# Side-chain recognition between a minibinder and a regulator of CheA

The target was the positive regulator of CheA protein activity from *Sandaracinus amylolyticus*.

Target sequence: MSDEIDDTLAAELARRALEIARPAAPLVRARRAALLLVVGTDRVLLPAQVARAVAPLAHLTPIPFAEPHVAGLTARRGRAIPVFHLRVLLGLPLSQLPETSRVIVLDAPGEPALAVDALGDDDLPEDDALRPPPDTMAAASRALVRGTTEDGRLVLDVPALLSSPRLTIDVGPRAARR

Starting minibinder: RDDDYYEREDQEFNVRIKRGGERYDARIRVRIYRYEDDDDDYYEIILSYYINDDGPFRYYYDRHDVD

Computed backbone of the complex, before any changes:
């Protein structure tokens, strides 16, 4: 019924692999790209689709008296956006950000951003492959984590993160009356 | 032709702050201006802090060079 199509596809893939003399590109599977966020010794996965932009950590305007997880404000496209220390949100002590630091602007109203120690690329595992978040995390931090991979990477719960009171920065009283 | 110096729309943020050992929900008004000419390209950022509708009880000024 479909043997001719299967043979043709297989032959084409084999021909391309031999012609290039390198590993054949894998057949496309539905893969969910992730950003690998480094905070201290923790490795944290963020779905790539929720990242609007990535930038080096540059000019931060501090918000004096704000709680430690608030890194400050930075200018982006003529607007101020809030930047938050992911390490502090996850229960790590505040520390000086290294030269490798990056800011990830989230695709959400107000463009909240996360400051992290370093950034890499990864894949987001299937939900059924995740273990529960560690019991040793504080409850507030654990609420931001969907689960843990077998090798110990944390997967952020993006809806919980974006709805957290710790990241809720609204546009004044006028927005509340809409 | 003039150098581009213009104000963006005012923004307001609600931020939990700690002052004098007490926690407050402060409203922070942010005004941001961009100045751009052949020699300079920078943002000026002015924060004004309010508790309830009193204030502002504090101002902050900062400059971010654009490079």
């Amino acid at each position: 019924m479909s043997d001719e199509i299967d043979d043709t596809l297989a032959a084409e893939l084999a021909r391309r692999a031999l012609e290039i003399a390198r590993p054949a590109a894998p057949l496309v599977r539905a893969r969910r790209a992730a950003l690998l966020l480094v905070v201290g010794t923790d490795r944290v996965l963020l779905p790539a689709q929720v990242a609007r932009a990535v930038a080096p950590l540059a000019h931060l305007t501090p918000i004096p008296f704000a709680e430690p997880h608030v890194a400050g404000l930075t200018a982006r496209r003529g607007r101020a956006i809030p930047v938050f220390h992911l390490r502090v949100l996850l229960g790590l002590p505040l520390s000086q950000l290294p030269e490798t630091s990056r800011v990830i602007v989230l695709d959400a109203p107000g463009e909240p951003a996360l400051a992290v120690d370093a950034l890499g690329d990864d894949d987001l595992p299937e939900d059924d492959a995740l273990r529960p978040p560690p019991d040793t995390m504080a409850a507030a931090s654990r609420a931001l984590v969907r689960g843990t991979t077998e090798d110990g990477r944390l997967v952020l719960d993006v809806p919980a993160l974006l709805s957290s009171p710790r990241l809720t920065i609204d546009v004044g009283p006028r927005a509340a009356r809409r | 032709r003039d150098d581009d110096y213009y104000e963006r729309e005012d923004q307001e943020f609600n931020v939990r702050i700690k002052r004098g050992g007490e926690r407050y929900d402060a409203r922070i008004r942010v005004r941001i201006y961009r100045y751009e000419d052949d020699d300079d390209d920078y943002y000026e950022i002015i924060l004004s802090y309010y508790i309830n509708d009193d204030g502002p009880f504090r101002y902050y000024y900062d400059r971010h060079d654009v490079d």

All structures and effects described here came from computational prediction, and none was confirmed by experiment.

## Around target residues I63 and D170

The first design made the substitution Y49->F in the binder's third strand, where the tyrosine packed against target I63. In terms of predicted binding, it was neither a gain nor a loss relative to the starting sequence, which remained the incumbent. F49 kept the contact and also reached target P64, suggesting that the ring mattered more than its hydroxyl.

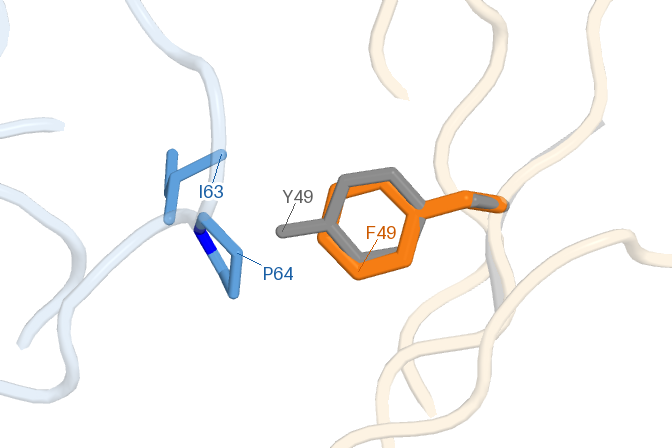
Binder Y49->F beside target I63 and P64, with the old side chain gray, the new one orange and target residues blue. The close-ups each come from a single predicted structure, whose polar contacts are dashed; a bond that most other predictions lack is treated as absent in the text.

E12->F replaced a first-strand glutamate that only grazed target D170, V171 and G172. By the model's reckoning, the variant was a stronger binder, and it became the incumbent. F12 packed against D170 and formed a backbone-to-backbone hydrogen bond with it. Removing a negative charge near the aspartate may have let the two chains approach.

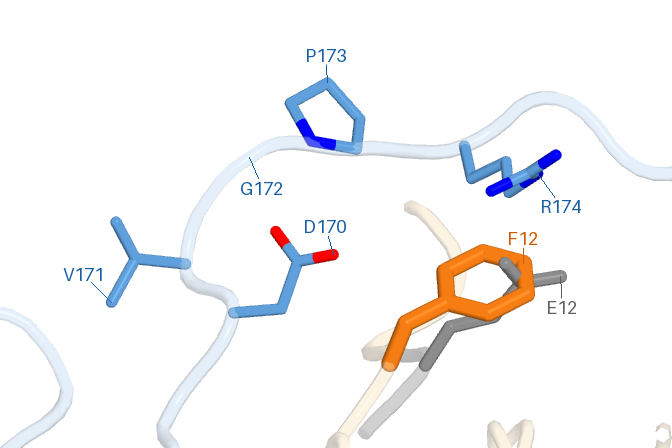
Binder E12->F beside target residues D170 to R174.

## The binder's periphery and the target's H59–P64 stretch

N52->K altered a binder loop residue with no lasting target contact. Affinity was predicted to stay put, and the substitution was not kept. The lysine found no partner either, so its charge probably had little to act on.

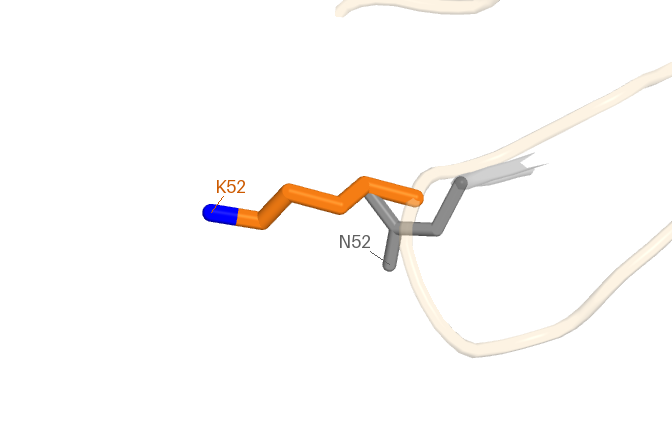
Binder N52->K, with no target residue near enough to show.

Y6->I changed a first-strand residue that also lay clear of the target. For modelled binding, this was neither an advance nor a setback, and the incumbent stood. The isoleucine likewise made no steady contact, which would explain the indifference.

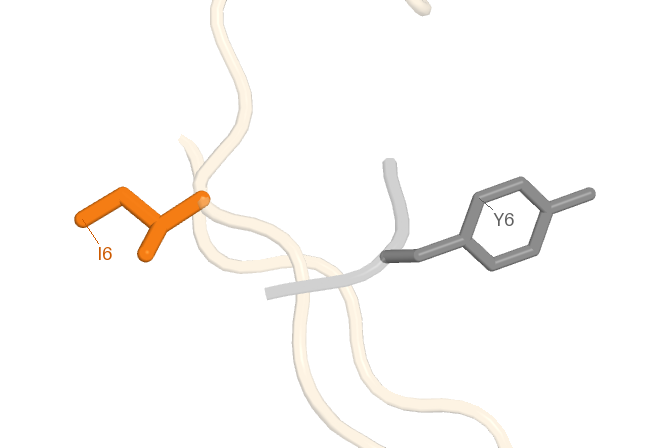
Binder Y6->I, with the old binder overlaid on the new pose and no target residue within range.

The next design combined R8->L and Y60->H. Binder R8 lay near the like charge of target R79, while Y60, in the fourth strand, packed against target T61, P62 and P64. The model judged the variant a far weaker binder than the incumbent, and it was discarded. It could not be placed reliably on the target. A smaller, more polar ring may have suited the prolines poorly, but this design could not separate the two changes.

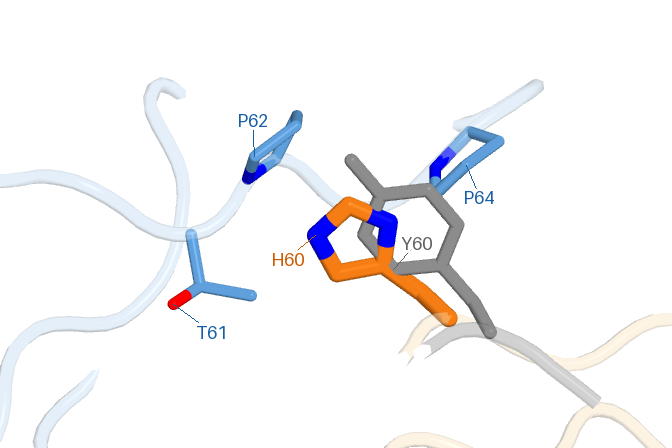
Binder Y60->H near target T61, P62 and P64, with the variant overlaid on the earlier pose.

D62->A and H64->P came together in the fourth strand. Binder D62 hydrogen-bonded to target H59 and T61, and binder H64 rested against target H59 and A75. With both substitutions, affinity was expected to hold level, so the incumbent stayed. The pose shifted: the alanine merely brushed T61, while the proline packed against H59 and hydrogen-bonded to it through its backbone. This edge apparently allowed more than one arrangement.

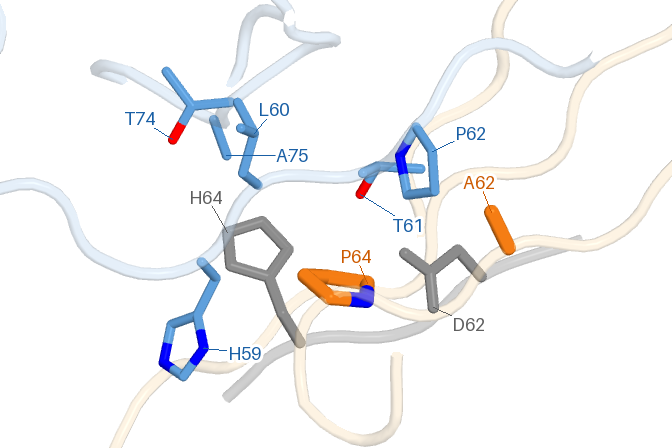
Binder D62->A and H64->P among target H59 to P62, T74 and A75.

## The target's terminal segment and the F65–E67 loop

R27->Y replaced a second-strand arginine that formed a salt bridge with target D170 but also lay against the positively charged target R174. In predicted binding, it was an improvement over the incumbent and was carried forward. Y27 packed against target V171 and P173 and hydrogen-bonded to the backbone of G172 and R174. Binder F12 also gained a backbone hydrogen bond with V171. Relief of repulsion and the new packing plausibly outweighed the lost salt bridge.

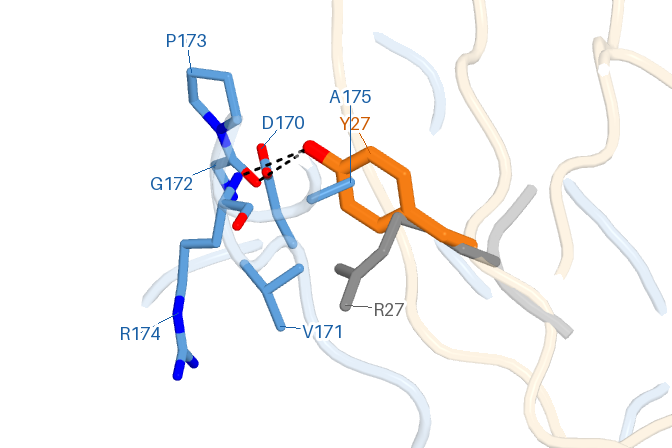
Binder R27->Y alongside target residues D170 to A175.

N14->L and I17->W changed two first-strand residues, which packed against target V171 and F65, respectively. As modelled, the variant bound far more weakly than the incumbent and was dropped. The pose moved, leaving L14 with only a glancing contact on target I169 and W17 with no steady partner. Binder F12 lost its backbone bond to V171. Either the bulky tryptophan or the loss of the polar asparagine could have unsettled the strand.

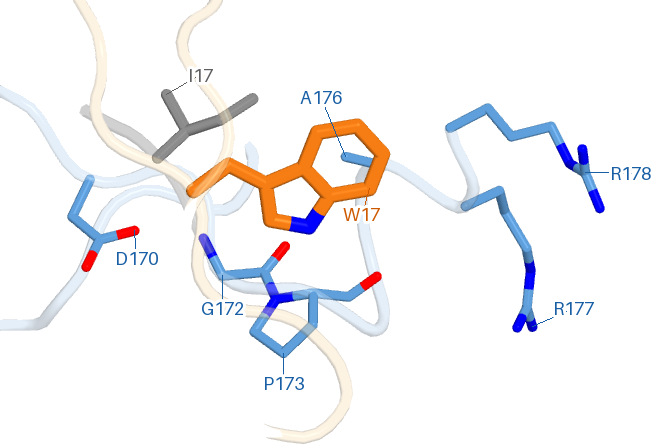
Binder I17->W, with the old binder overlaid on the new pose, near target D170, G172, P173 and A176 to R178.

R23->Y was paired with L47->M. Binder R23, in the second strand, formed a salt bridge with target E67, and L47, in the third, packed against target I63. Affinity was predicted to increase, and this design became the incumbent. Y23 lay against E67, while M47 reached both I63 and target L73, although binder Y27 gave up its contacts with V171 and G172. The flexible methionine may have filled the nonpolar patch better, but neither substitution was tested alone.

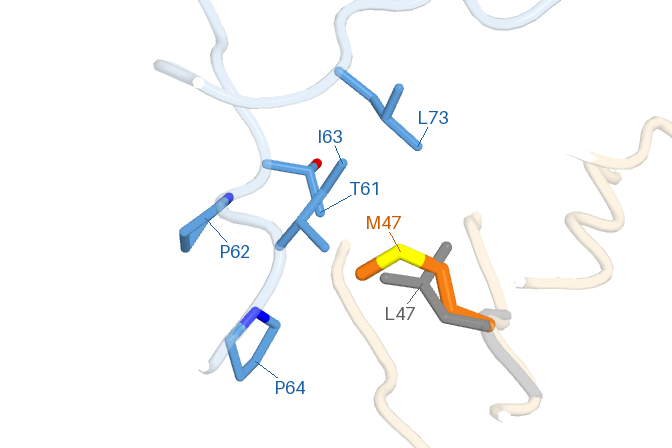
Binder L47->M facing target T61 to P64 and L73.

## The H59 edge and the nonpolar center

N52->K returned alongside D65->V. Binder N52 had no steady partner, whereas the backbone of binder D65 hydrogen-bonded to target H59. In computed binding, the pair was a step backward from the incumbent and was not retained. K52 just grazed target R178, V65 lost hold of H59, and binder R58 and Y60 came away from target F65 and P64. Because N52->K had been neutral earlier, the valine was the likelier cause, perhaps by repositioning the fourth strand.

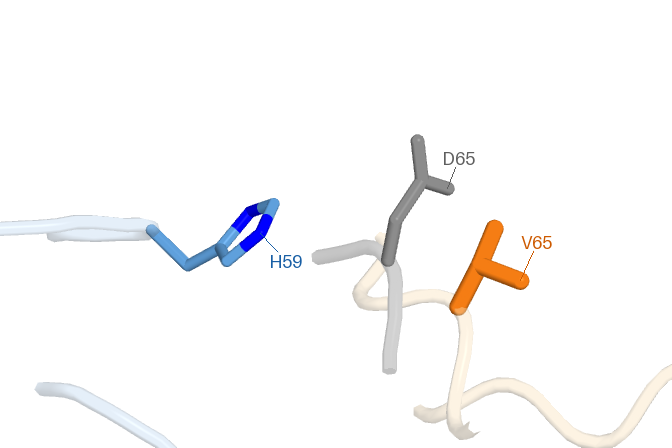
Binder D65->V near target H59.

Y49->L and R58->I replaced binder side chains that rested on target I63 and F65, respectively. The model rated the variant a far weaker binder, leaving the incumbent in place. Both new residues packed against target P64 instead of the former partners. The shorter, branched side chains may have lacked the reach to cover this surface, though their separate effects were unresolved.

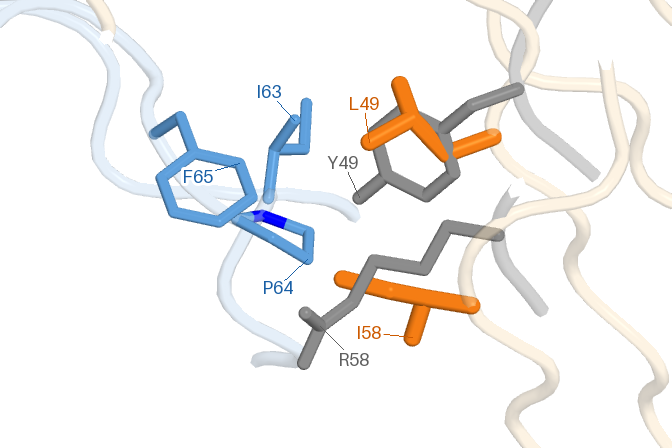
Binder Y49->L and R58->I beside target I63, P64 and F65.

F13->R changed a first-strand residue nestled among target L73, A80, P82, T168, I169 and D170. Predicted affinity fell steeply, and the substitution was rejected. In a shifted pose, R13 formed a salt bridge with D170, hydrogen-bonded to the A80 backbone and packed against I169, but it left L73 and P82. Binder F12 again lost its backbone bond to V171. The polar gains apparently could not replace an aromatic ring in a largely hydrophobic pocket.

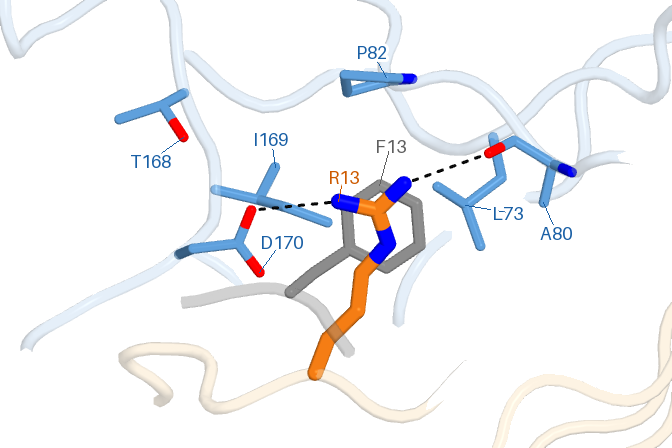
Binder F13->R among target L73, A80, P82 and T168 to D170.

E9->D was combined with Y49->F. Binder E9, in the first strand, lightly touched target G78 and R79, and Y49 still lay on target I63. For predicted binding, the pair brought neither gain nor loss, and the incumbent was unchanged. D9 kept the negative charge and barely reached R79, while F49 again covered I63 and P64. Both changes seemed too conservative to matter.

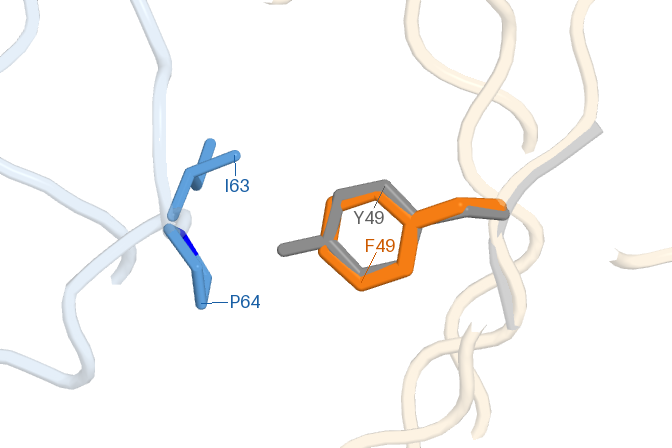
Binder Y49->F against target I63 and P64.

Y23->K and V30->R altered the second strand, where binder Y23 lay against target E67 and V30 against target L73. By the model's estimate, the variant was a much weaker binder than the incumbent, and it was set aside. No reliable pose emerged. Position 23 had previously accommodated a positive charge, so suspicion fell mainly on the long, charged arginine at a small hydrophobic site, although that change was not isolated.

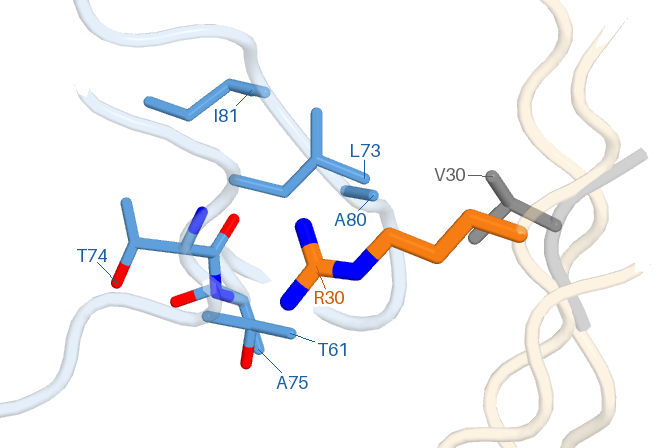
Binder V30->R, overlaid on the earlier pose, among target T61, L73 to A75, A80 and I81.

## The flanks at E67 and G78

R16->N was joined by D62->L. Binder R16, in the first strand, packed against target E67, and binder D62 both packed against and hydrogen-bonded to target T61. Affinity was expected to decrease, so neither substitution was kept. N16 gained hydrogen bonds to E67, including one between backbones, while L62 kept the packing on T61 without the bond. Losing a positive charge near E67 may have mattered, but the contacts did not clearly explain the decline, especially as D62 had been replaceable in an earlier pair.

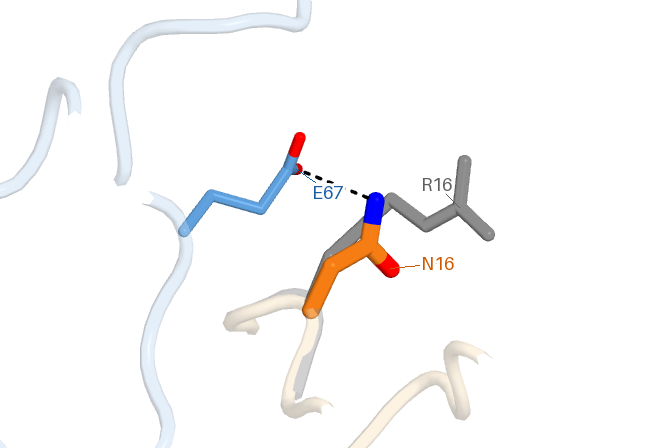
Binder R16->N beside target E67.

R8->L was tried with E9->S. Binder R8 now had no steady target contact, and E9 skimmed target G78 and R79. In terms of modelled binding, the pair was an improvement over the incumbent and replaced it. L8 packed against G78, while S9 only brushed G78, R79 and A80. Leucine may have suited the exposed backbone at the glycine, though the credit could not be divided. The result also pointed to Y60->H as the likelier source of trouble in the earlier design containing R8->L.

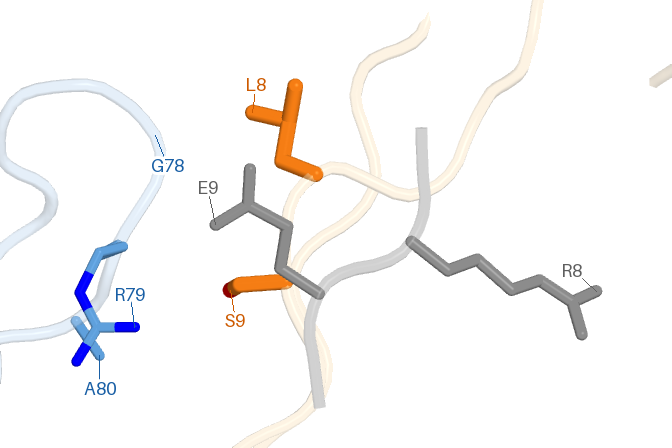
Binder R8->L and E9->S beside target G78, R79 and A80.

## What the target wants from a binder

That last design was the best overall, with a confidently modelled interface and far better predicted binding than the start. It carried R8->L, E9->S, E12->F, R23->Y, R27->Y and L47->M.

Final minibinder: RDDDYYELSDQFFNVRIKRGGEYYDAYIRVRIYRYEDDDDDYYEIIMSYYINDDGPFRYYYDRHDVD

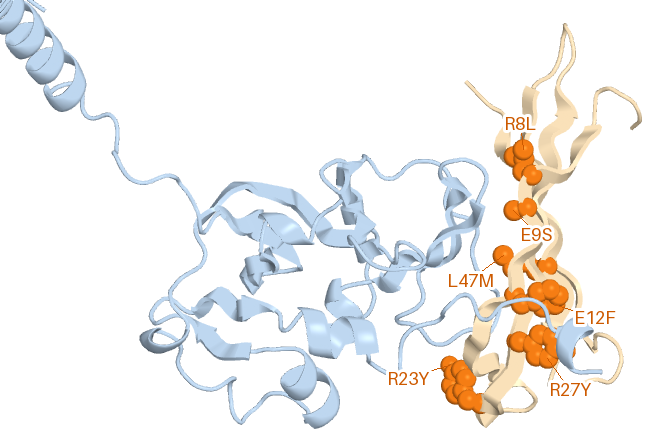
The final complex, with the target pale blue, the binder pale orange and the substituted side chains as orange spheres.

The predictions favored a hydrophobic center: binder F13 in the pocket around target L73, P82 and I169, a compact V30 against L73, and M47 spanning target T61, I63 and L73. Beside it, they favored an aromatic ring at binder position 49, either tyrosine or phenylalanine, and the retention of R58 and Y60 over the target's P62–F65 stretch.

The binder's first strand supplied backbone hydrogen bonds, from F12 and N14 to target V171 and I169, and from K18 to target F65. Near the target's D170–R174 segment, the predictions preferred uncharged aromatics at binder positions 12 and 27, although Y27 was not among the final design's main contacts. Support for L8, S9, Y23 and M47 came only from paired changes, and binder positions 6 and 52 appeared to offer little.

The predictions argued against a charged side chain at binder position 13 and, less directly, at 30. They also disfavored the paired changes that disturbed binder N14 and I17 or shortened the side chains covering target I63 to F65. Salt bridges proved a poor guide, since two were surrendered as predicted binding rose and another appeared as it fell sharply.